The starting design was a nanobody directed at a LexA family protein from Mitsuokella, and modelling could not place it on that target with any confidence. Every structure and outcome described here was predicted, with no input from binding measurements.

Target sequence: MISGKFFALRVCGHSMEPRIQEGDVVIVRRQNYVENGEIAIVLIDGEEATAKEVKESADGITLIGHNTAVYTPHFYSAQEVKNLPVQIIGRVVQSIRKF

Starting nanobody: QVQLQESGGGLVQAGGSLRLSCAASGTISDNSIMGWYRQAPGKERELVASIISGGNAYYADSVKGRFTISRDNAKNTVYLQMNSLKPEDTAVYYCAVRLFTADDGVKLPKYWGQGTQVTVSS

Backbone model:
Amino acid sequence: MISGKFFALRVCGHSMEPRIQEGDVVIVRRQNYVENGEIAIVLIDGEEATAKEVKESADGITLIGHNTAVYTPHFYSAQEVKNLPVQIIGRVVQSIRKF
Amino acid sequence: QVQLQESGGGLVQAGGSLRLSCAASGTISDNSIMGWYRQAPGKERELVASIISGGNAYYADSVKGRFTISRDNAKNTVYLQMNSLKPEDTAVYYCAVRLFTADDGVKLPKYWGQGTQVTVSS
């Protein structure tokens, strides 16, 4: 059982396939961090939100999609993370697909 | 198709407050970012504040601590509470809605309102 404040989002797009497919509903725990390899909702430049696996290092953050046919991993330097900004706004804890 | 209607603009003295509202009609996805942009004469339109359906908000540095964005998902309405207004806040304020995407390479359309004038006198 996951505690804390949560919200749900319907996924648009294919960059996290096959694990998360278009039309799935993801349950997101509100938090500003994730562990490496976890899937986050990330808000970029205050204008775009996306669901991606996150890999953090001392030099910045890499956003990784699971469908390499449509998404190439994108590195944001530590300065870009601060200045754009690039903000982790939640951790994806569950996906729900109705048949 | 989404239609947006702003209200709450007007003339106010420096130091005063205004509250902008934007009601969306039509179909809006649970995956939406609603926001306020502004455009002063001779300048490009700039993002002022945005809020996702889950409630997380973003603010431009120039308005942090003075402006508050909020959202009523049941009414598809976004609000901008503007306090401690300055003459440099004078602009046409536009409401906008954009859908989330899991796909950075896909540009989803952004829907715009017609704008509401905010004028801050010294």

Residues are numbered sequentially along each chain, not by an antibody scheme. Every swap was made in the binder, and each candidate was built from and compared with the parent sequence, the best design up to that point.

Following Ile33Thr + Asp104Phe, in CDR1 and CDR3, the binder was predicted to hold the target less tightly. Neither version settled into a reliable pose, so contacts could not explain the difference. The starting design remained the parent sequence.

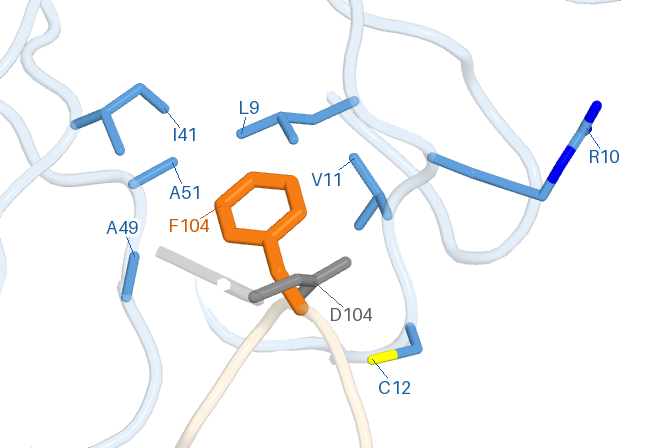
Asp104Phe near target Leu9 to Cys12, with the old binder overlaid on the new pose; in close-ups, old side chains are gray, new ones orange and target residues blue. Throughout, dashed lines are the polar contacts of just the one model drawn; a bond that most other predictions lack is treated as absent in the text.

Asp30Tyr + Ala102Ser gave what was likely a better binder. A credible pose emerged, with CDR1 Tyr30 lying against target strand residues Ala8, Leu9 and Arg10, and CDR3 Ser102 grazing target Cys12, Gly13 and Glu48. An aromatic ring may have suited that partly hydrophobic strand better than a carboxylate. Both swaps were kept.

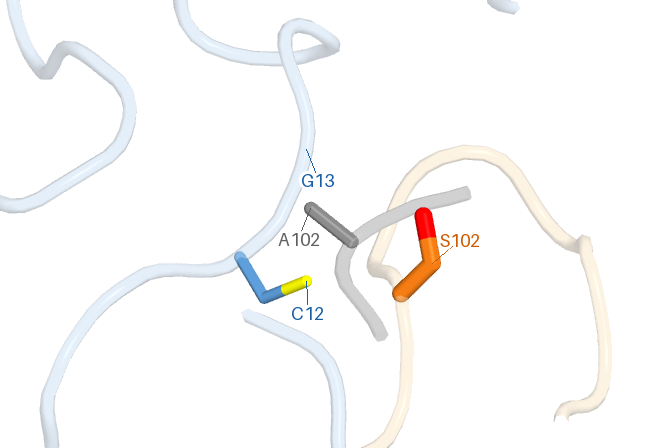
Ala102Ser beside target Cys12 and Gly13, with the old binder overlaid on the new pose.

The Ser53Gly + Tyr58Ile change in CDR2 hurt predicted binding. Ser53 had brushed target Leu9, and Tyr58 had rested on target Gly46 and Pro85. The candidate had no dependable pose and was dropped.

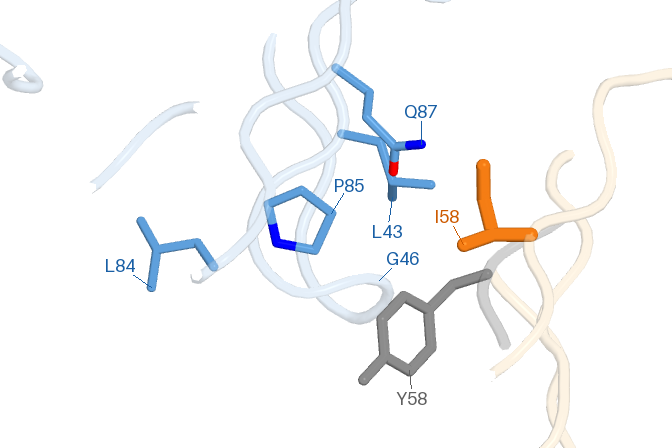
Tyr58Ile near target Gly46, Pro85 and Gln87.

Gly54Phe + Leu99Glu + Thr101Met was expected to raise affinity greatly. In CDR2, Gly54 had offered only a backbone hydrogen bond to target Arg30, whereas Phe54 nestled against target Phe7, Arg30 and Ile89, plausibly burying hydrophobic surface. In CDR3, position 101 moved from target Glu48 to Arg10 and Cys12, while position 99 still made no lasting contact. The pose shifted too, so no single swap could take the credit. All three were carried forward.

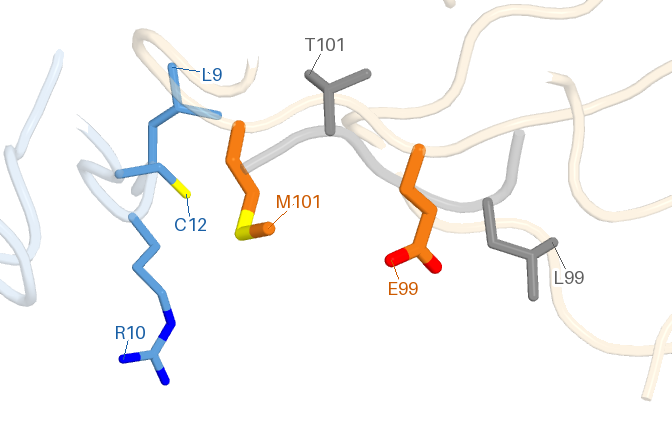
Thr101Met and Leu99Glu near target Leu9, Arg10 and Cys12, with the old binder overlaid on the new pose.

Taken together, Tyr58Ser + Phe100Leu + Met101Val + Asp103Thr appeared to favor binding in the model. Ser58 traded target Asp45 and Gly46 for Pro85, Leu100 kept target Leu9 and Ala49 but lost Ile89, and Val101 retained methionine's partners. Thr103 gave up aspartate's salt bridge to target Lys52 while preserving the backbone pairing with target Ala49. Binder Glu99 now formed a salt bridge with target Arg10, and binder Asp104 reached target Gly13, suggesting that CDR3 had seated better. This became the parent sequence.

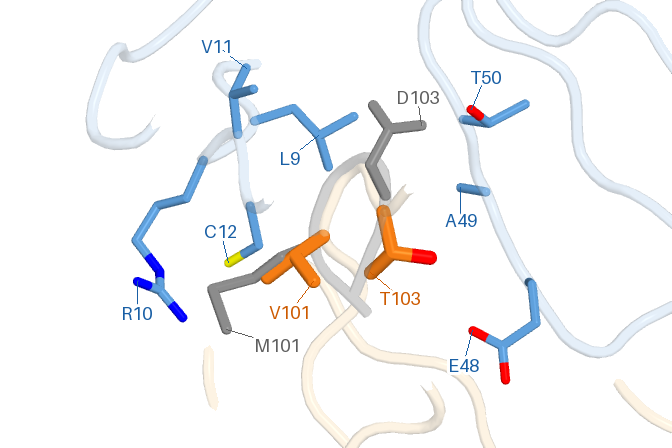
Asp103Thr and Met101Val among target Arg10, Cys12, Ala49 and Thr50.

Carrying Asn31Leu + Phe54Asn + Ser102Asp + Asp104Tyr, the binder was predicted to bind far worse, and its pose became uncertain. In the parent sequence, Asn31 had hydrogen-bonded to the backbone of target Ala8, and Phe54 had covered its hydrophobic patch. Ser102 had paired with the backbone of target Arg10 and Cys12 while fitting against Val11 and Thr50. Asp104 had hydrogen-bonded to target His14 and Ser15 and formed a salt bridge with Lys52. With so many anchors altered, none could be blamed individually, and the candidate was discarded.

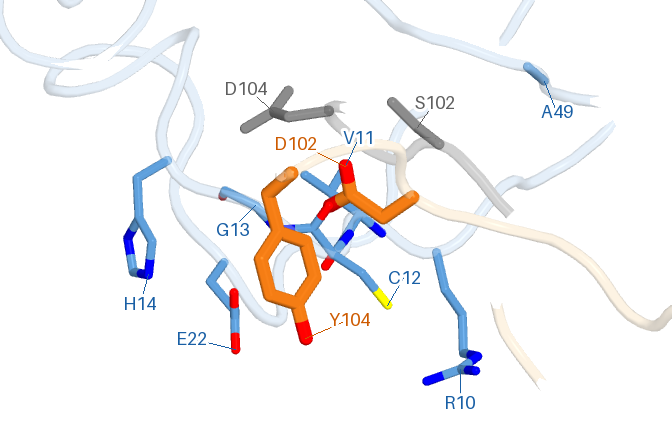
Ser102Asp and Asp104Tyr near target Arg10 to His14, with the candidate overlaid on the earlier pose.

Following Arg98His + Leu100Pro in CDR3, modelled binding was much weaker. Arg98 had donated a hydrogen bond to the backbone of target Glu47, and Leu100 had touched target Leu9 and Ala49. No trustworthy pose remained, perhaps because proline constrained the loop just ahead of its backbone pairing. Neither swap was kept.

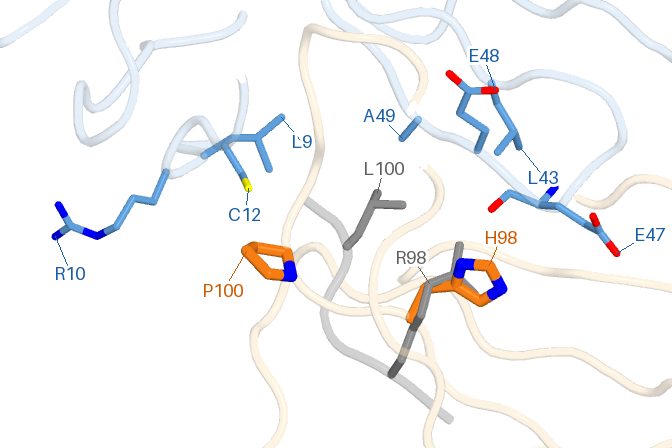
Arg98His and Leu100Pro near target Leu9, Glu47 and Ala49.

Asn31Phe + Ser102Asn + Asp104Tyr likely made a far poorer binder. Three polar anchors gave way to larger residues, and the model again failed to place the nanobody reliably. Tyrosine could not have reproduced aspartate's charge pairing with target Lys52. The parent sequence stood.

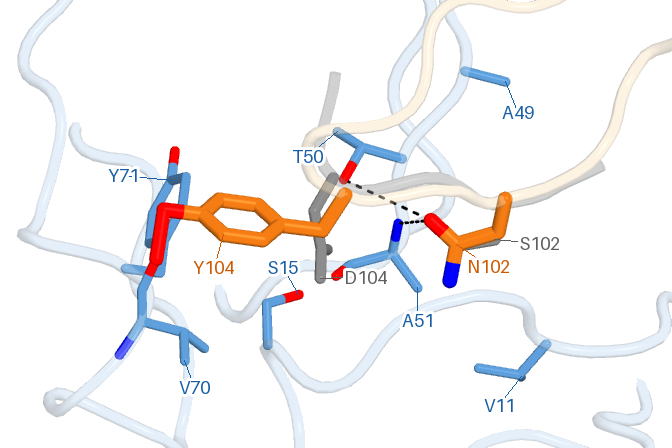
Ser102Asn and Asp104Tyr near target Val11, Ser15 and Thr50.

The Glu99Ser + Asp104Glu change hurt computed binding severely. Ser99 lost the salt bridge to target Arg10. Glu104 still reached target Lys52 and Ser15 but no longer bonded to the backbone of His14 and Ser15, hinting that side-chain length mattered as well as charge. Both swaps were rejected.

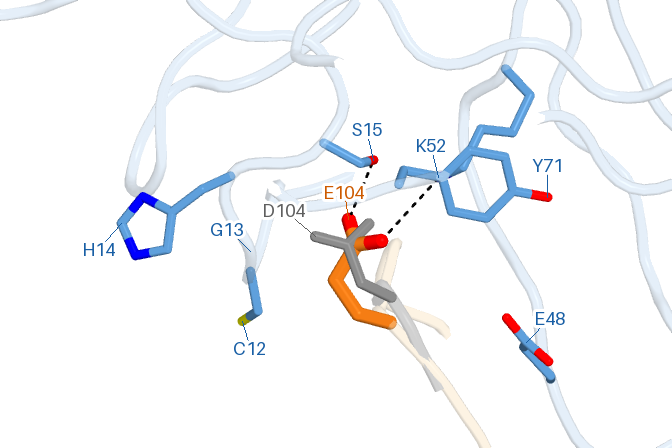
Asp104Glu beside target Gly13, His14, Ser15 and Lys52.

Arg98Gly + Val106Arg was expected to raise affinity. Gly98 surrendered the hydrogen bond to target Glu47, and Arg106 only skimmed target Cys12, Glu47 and Glu48, where valine had skimmed Glu48. Elsewhere, binder Ser58 gained a hydrogen bond to target Gln87, and binder Lys107 settled against target Glu47. The benefit may have come from this resettling, since neither new residue made a firm contact. The pair entered the parent sequence.

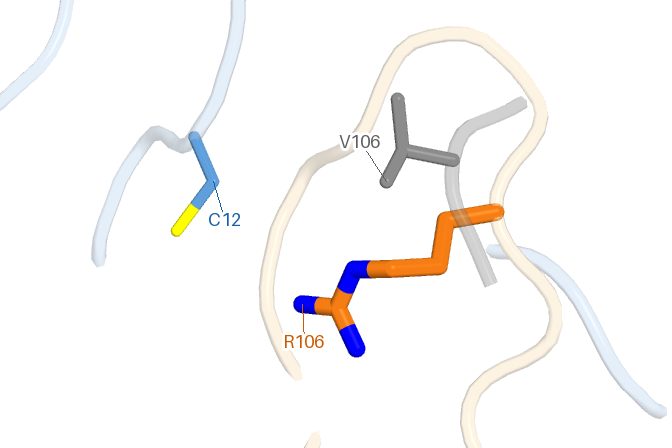
Val106Arg near target Cys12.

Taken together, Thr103Ile + Asp104His appeared to disfavor binding strongly in the model. Ile103 kept the backbone pairing with target Ala49 and touched Cys12, but lost the hydrogen bond to Thr50. His104 lay against target Tyr71, abandoning aspartate's network with His14, Ser15 and Lys52. The new packing apparently did not repay those polar losses, and the candidate was dropped.

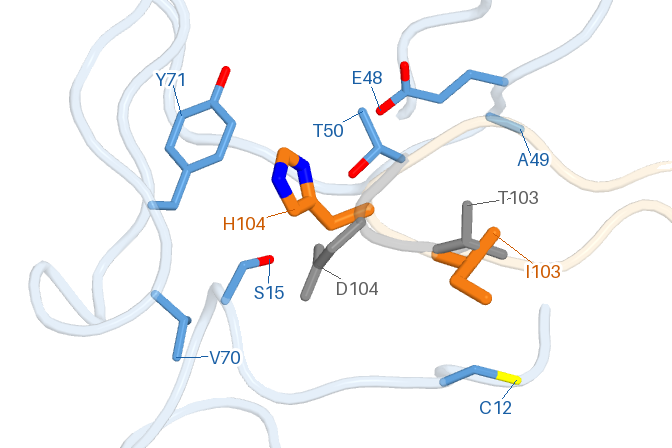
Asp104His and Thr103Ile near target Cys12, Ser15, Thr50 and Tyr71.

Carrying Ser50Val + Ser102Asn, the binder was predicted to bind much worse. In CDR2, Val50 touched target Gly46 and Glu47 but lacked the hydroxyl that had bonded to the Gly46 backbone. Asn102 preserved serine's hydrogen bonds and also pressed against target Ala51, so any penalty there, such as crowding, was not evident from its contacts. The parent sequence was unchanged.

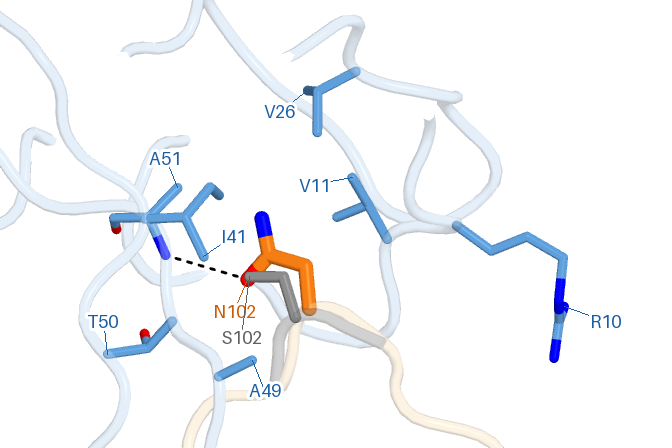
Ser102Asn among target Arg10, Val11, Thr50 and Ala51.

Following Tyr30Thr + Thr103Val, modelled binding was weaker. Binder position 30 had by now no stable target contact, with either residue. Val103, like isoleucine before it, gained target Cys12 and lost the bond to Thr50, while neighboring binder Asp104 let go of the target His14 and Ser15 backbone. Threonine's hydroxyl may have helped position the loop. Neither swap was retained.

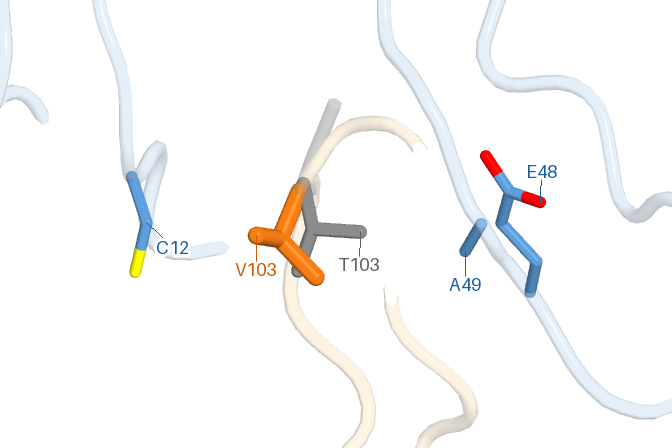
Thr103Val near target Cys12, Glu48 and Ala49.

Tyr30Phe + Arg106Tyr likely gave a much poorer binder. Phe30 likewise made no lasting contact, and Tyr106 leaned on target Glu47. Binder Tyr37 lost its hydrogen bond to that glutamate, and binder Ser58 its bond to target Gln87. Removing a positive charge beside an acidic patch may have contributed. The candidate was set aside.

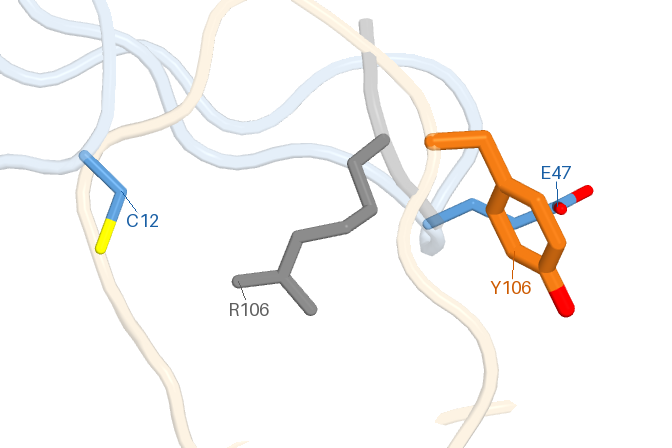
Arg106Tyr near target Cys12 and Glu47.

The Asn31Leu + Phe54Ile + Ser58Tyr + Ser102Val change sharply hurt predicted binding. Leu31 and Ile54 both touched target Ile2 and Phe7, and Tyr58 returned to target Gly46 and Pro85. However, hydrogen bonds from binder positions 31, 58 and 102 to target Ala8, Gln87 and Ala51, respectively, disappeared, as did the salt bridge from binder Asp104. Added hydrophobic contact seemed a poor substitute, and all four swaps were discarded.

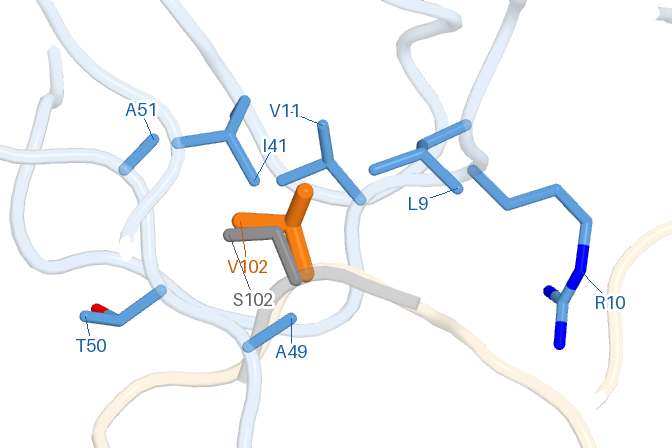
Ser102Val among target Leu9, Val11, Thr50 and Ala51.

Asn56Leu + Leu100Tyr + Gly105Lys was expected to lower affinity greatly. CDR2 Leu56 made firmer contact with target Gln87, Tyr100 extended from target Leu9 to Ala49 and Ile89, and Lys105, like glycine, only brushed target Glu48. Binder Ser102 and Lys107 lost packing against target Thr50 and Glu47, so the extra bulk may have displaced CDR3. The parent sequence stayed.

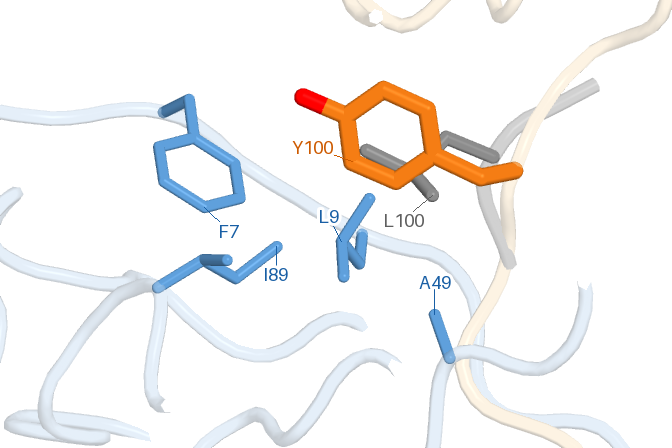
Leu100Tyr among target Phe7, Leu9, Ala49 and Ile89.

Taken together, Asp104His + Lys107Ile appeared to disfavor modelled binding heavily. His104 retained only glancing contacts in place of aspartate's network. Ile107 paired with the backbone of target Glu47 but lost lysine's salt bridge. Binder Arg106 took over that bridge, apparently without compensating, and the candidate was rejected.

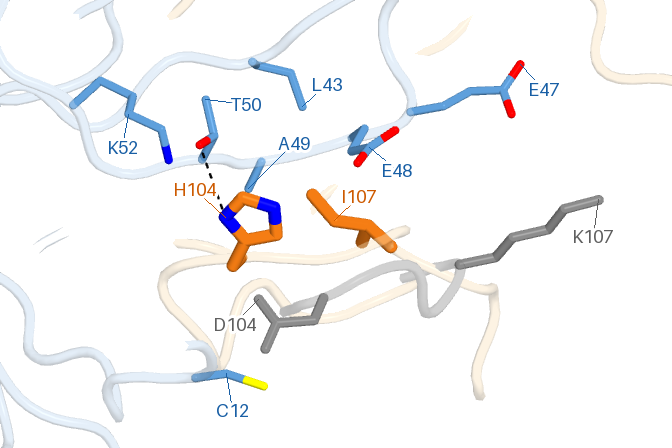
Asp104His and Lys107Ile near target Glu47, Glu48 and Lys52, with the old binder overlaid on the new pose.

The best design overall was therefore the one formed by adding Arg98Gly + Val106Arg. It had a confidently modelled interface and was predicted to bind far better than the start.

Final nanobody: QVQLQESGGGLVQAGGSLRLSCAASGTISYNSIMGWYRQAPGKERELVASIISFGNASYADSVKGRFTISRDNAKNTVYLQMNSLKPEDTAVYYCAVGELVSTDGRKLPKYWGQGTQVTVSS

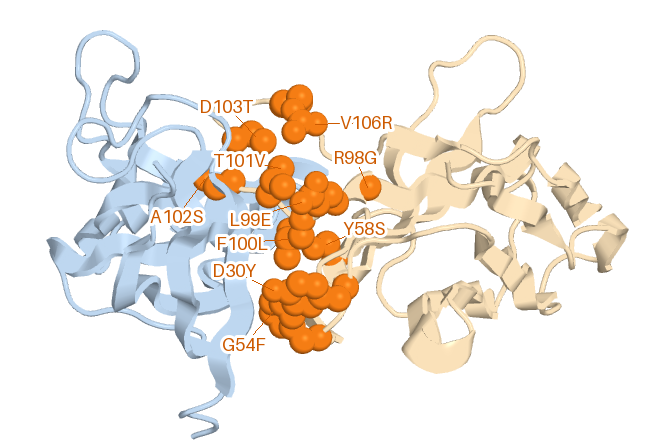
The final complex, with the target pale blue, the binder pale orange and side chains that differ from the start shown as orange spheres.

The predictions favored a binder whose CDR3 paired, backbone to backbone, with target Arg10, Cys12, Ala49 and Glu47. That loop fared best with modest hydrophobic residues at binder positions 100 and 101, a small serine at 102 and threonine at 103. Complementary charges flanked them: binder Glu99 for target Arg10, binder Lys107 for target Glu47, and the short binder Asp104 for target Lys52 and the His14–Ser15 backbone.

Outside CDR3, the predictions favored an aromatic binder Phe54 against target Phe7 and Arg30. They also favored hydrogen-bonding side chains at binder Asn31, Tyr37, Ser50 and Ser58, serving target Ala8, Glu47, Gly46 and Gln87, respectively. Since swaps always came in groups, these preferences remained inferences. The changes to avoid, by these predictions, were replacing Asp104, enlarging Ser102, putting proline at 100, and trading polar anchors for hydrophobic bulk.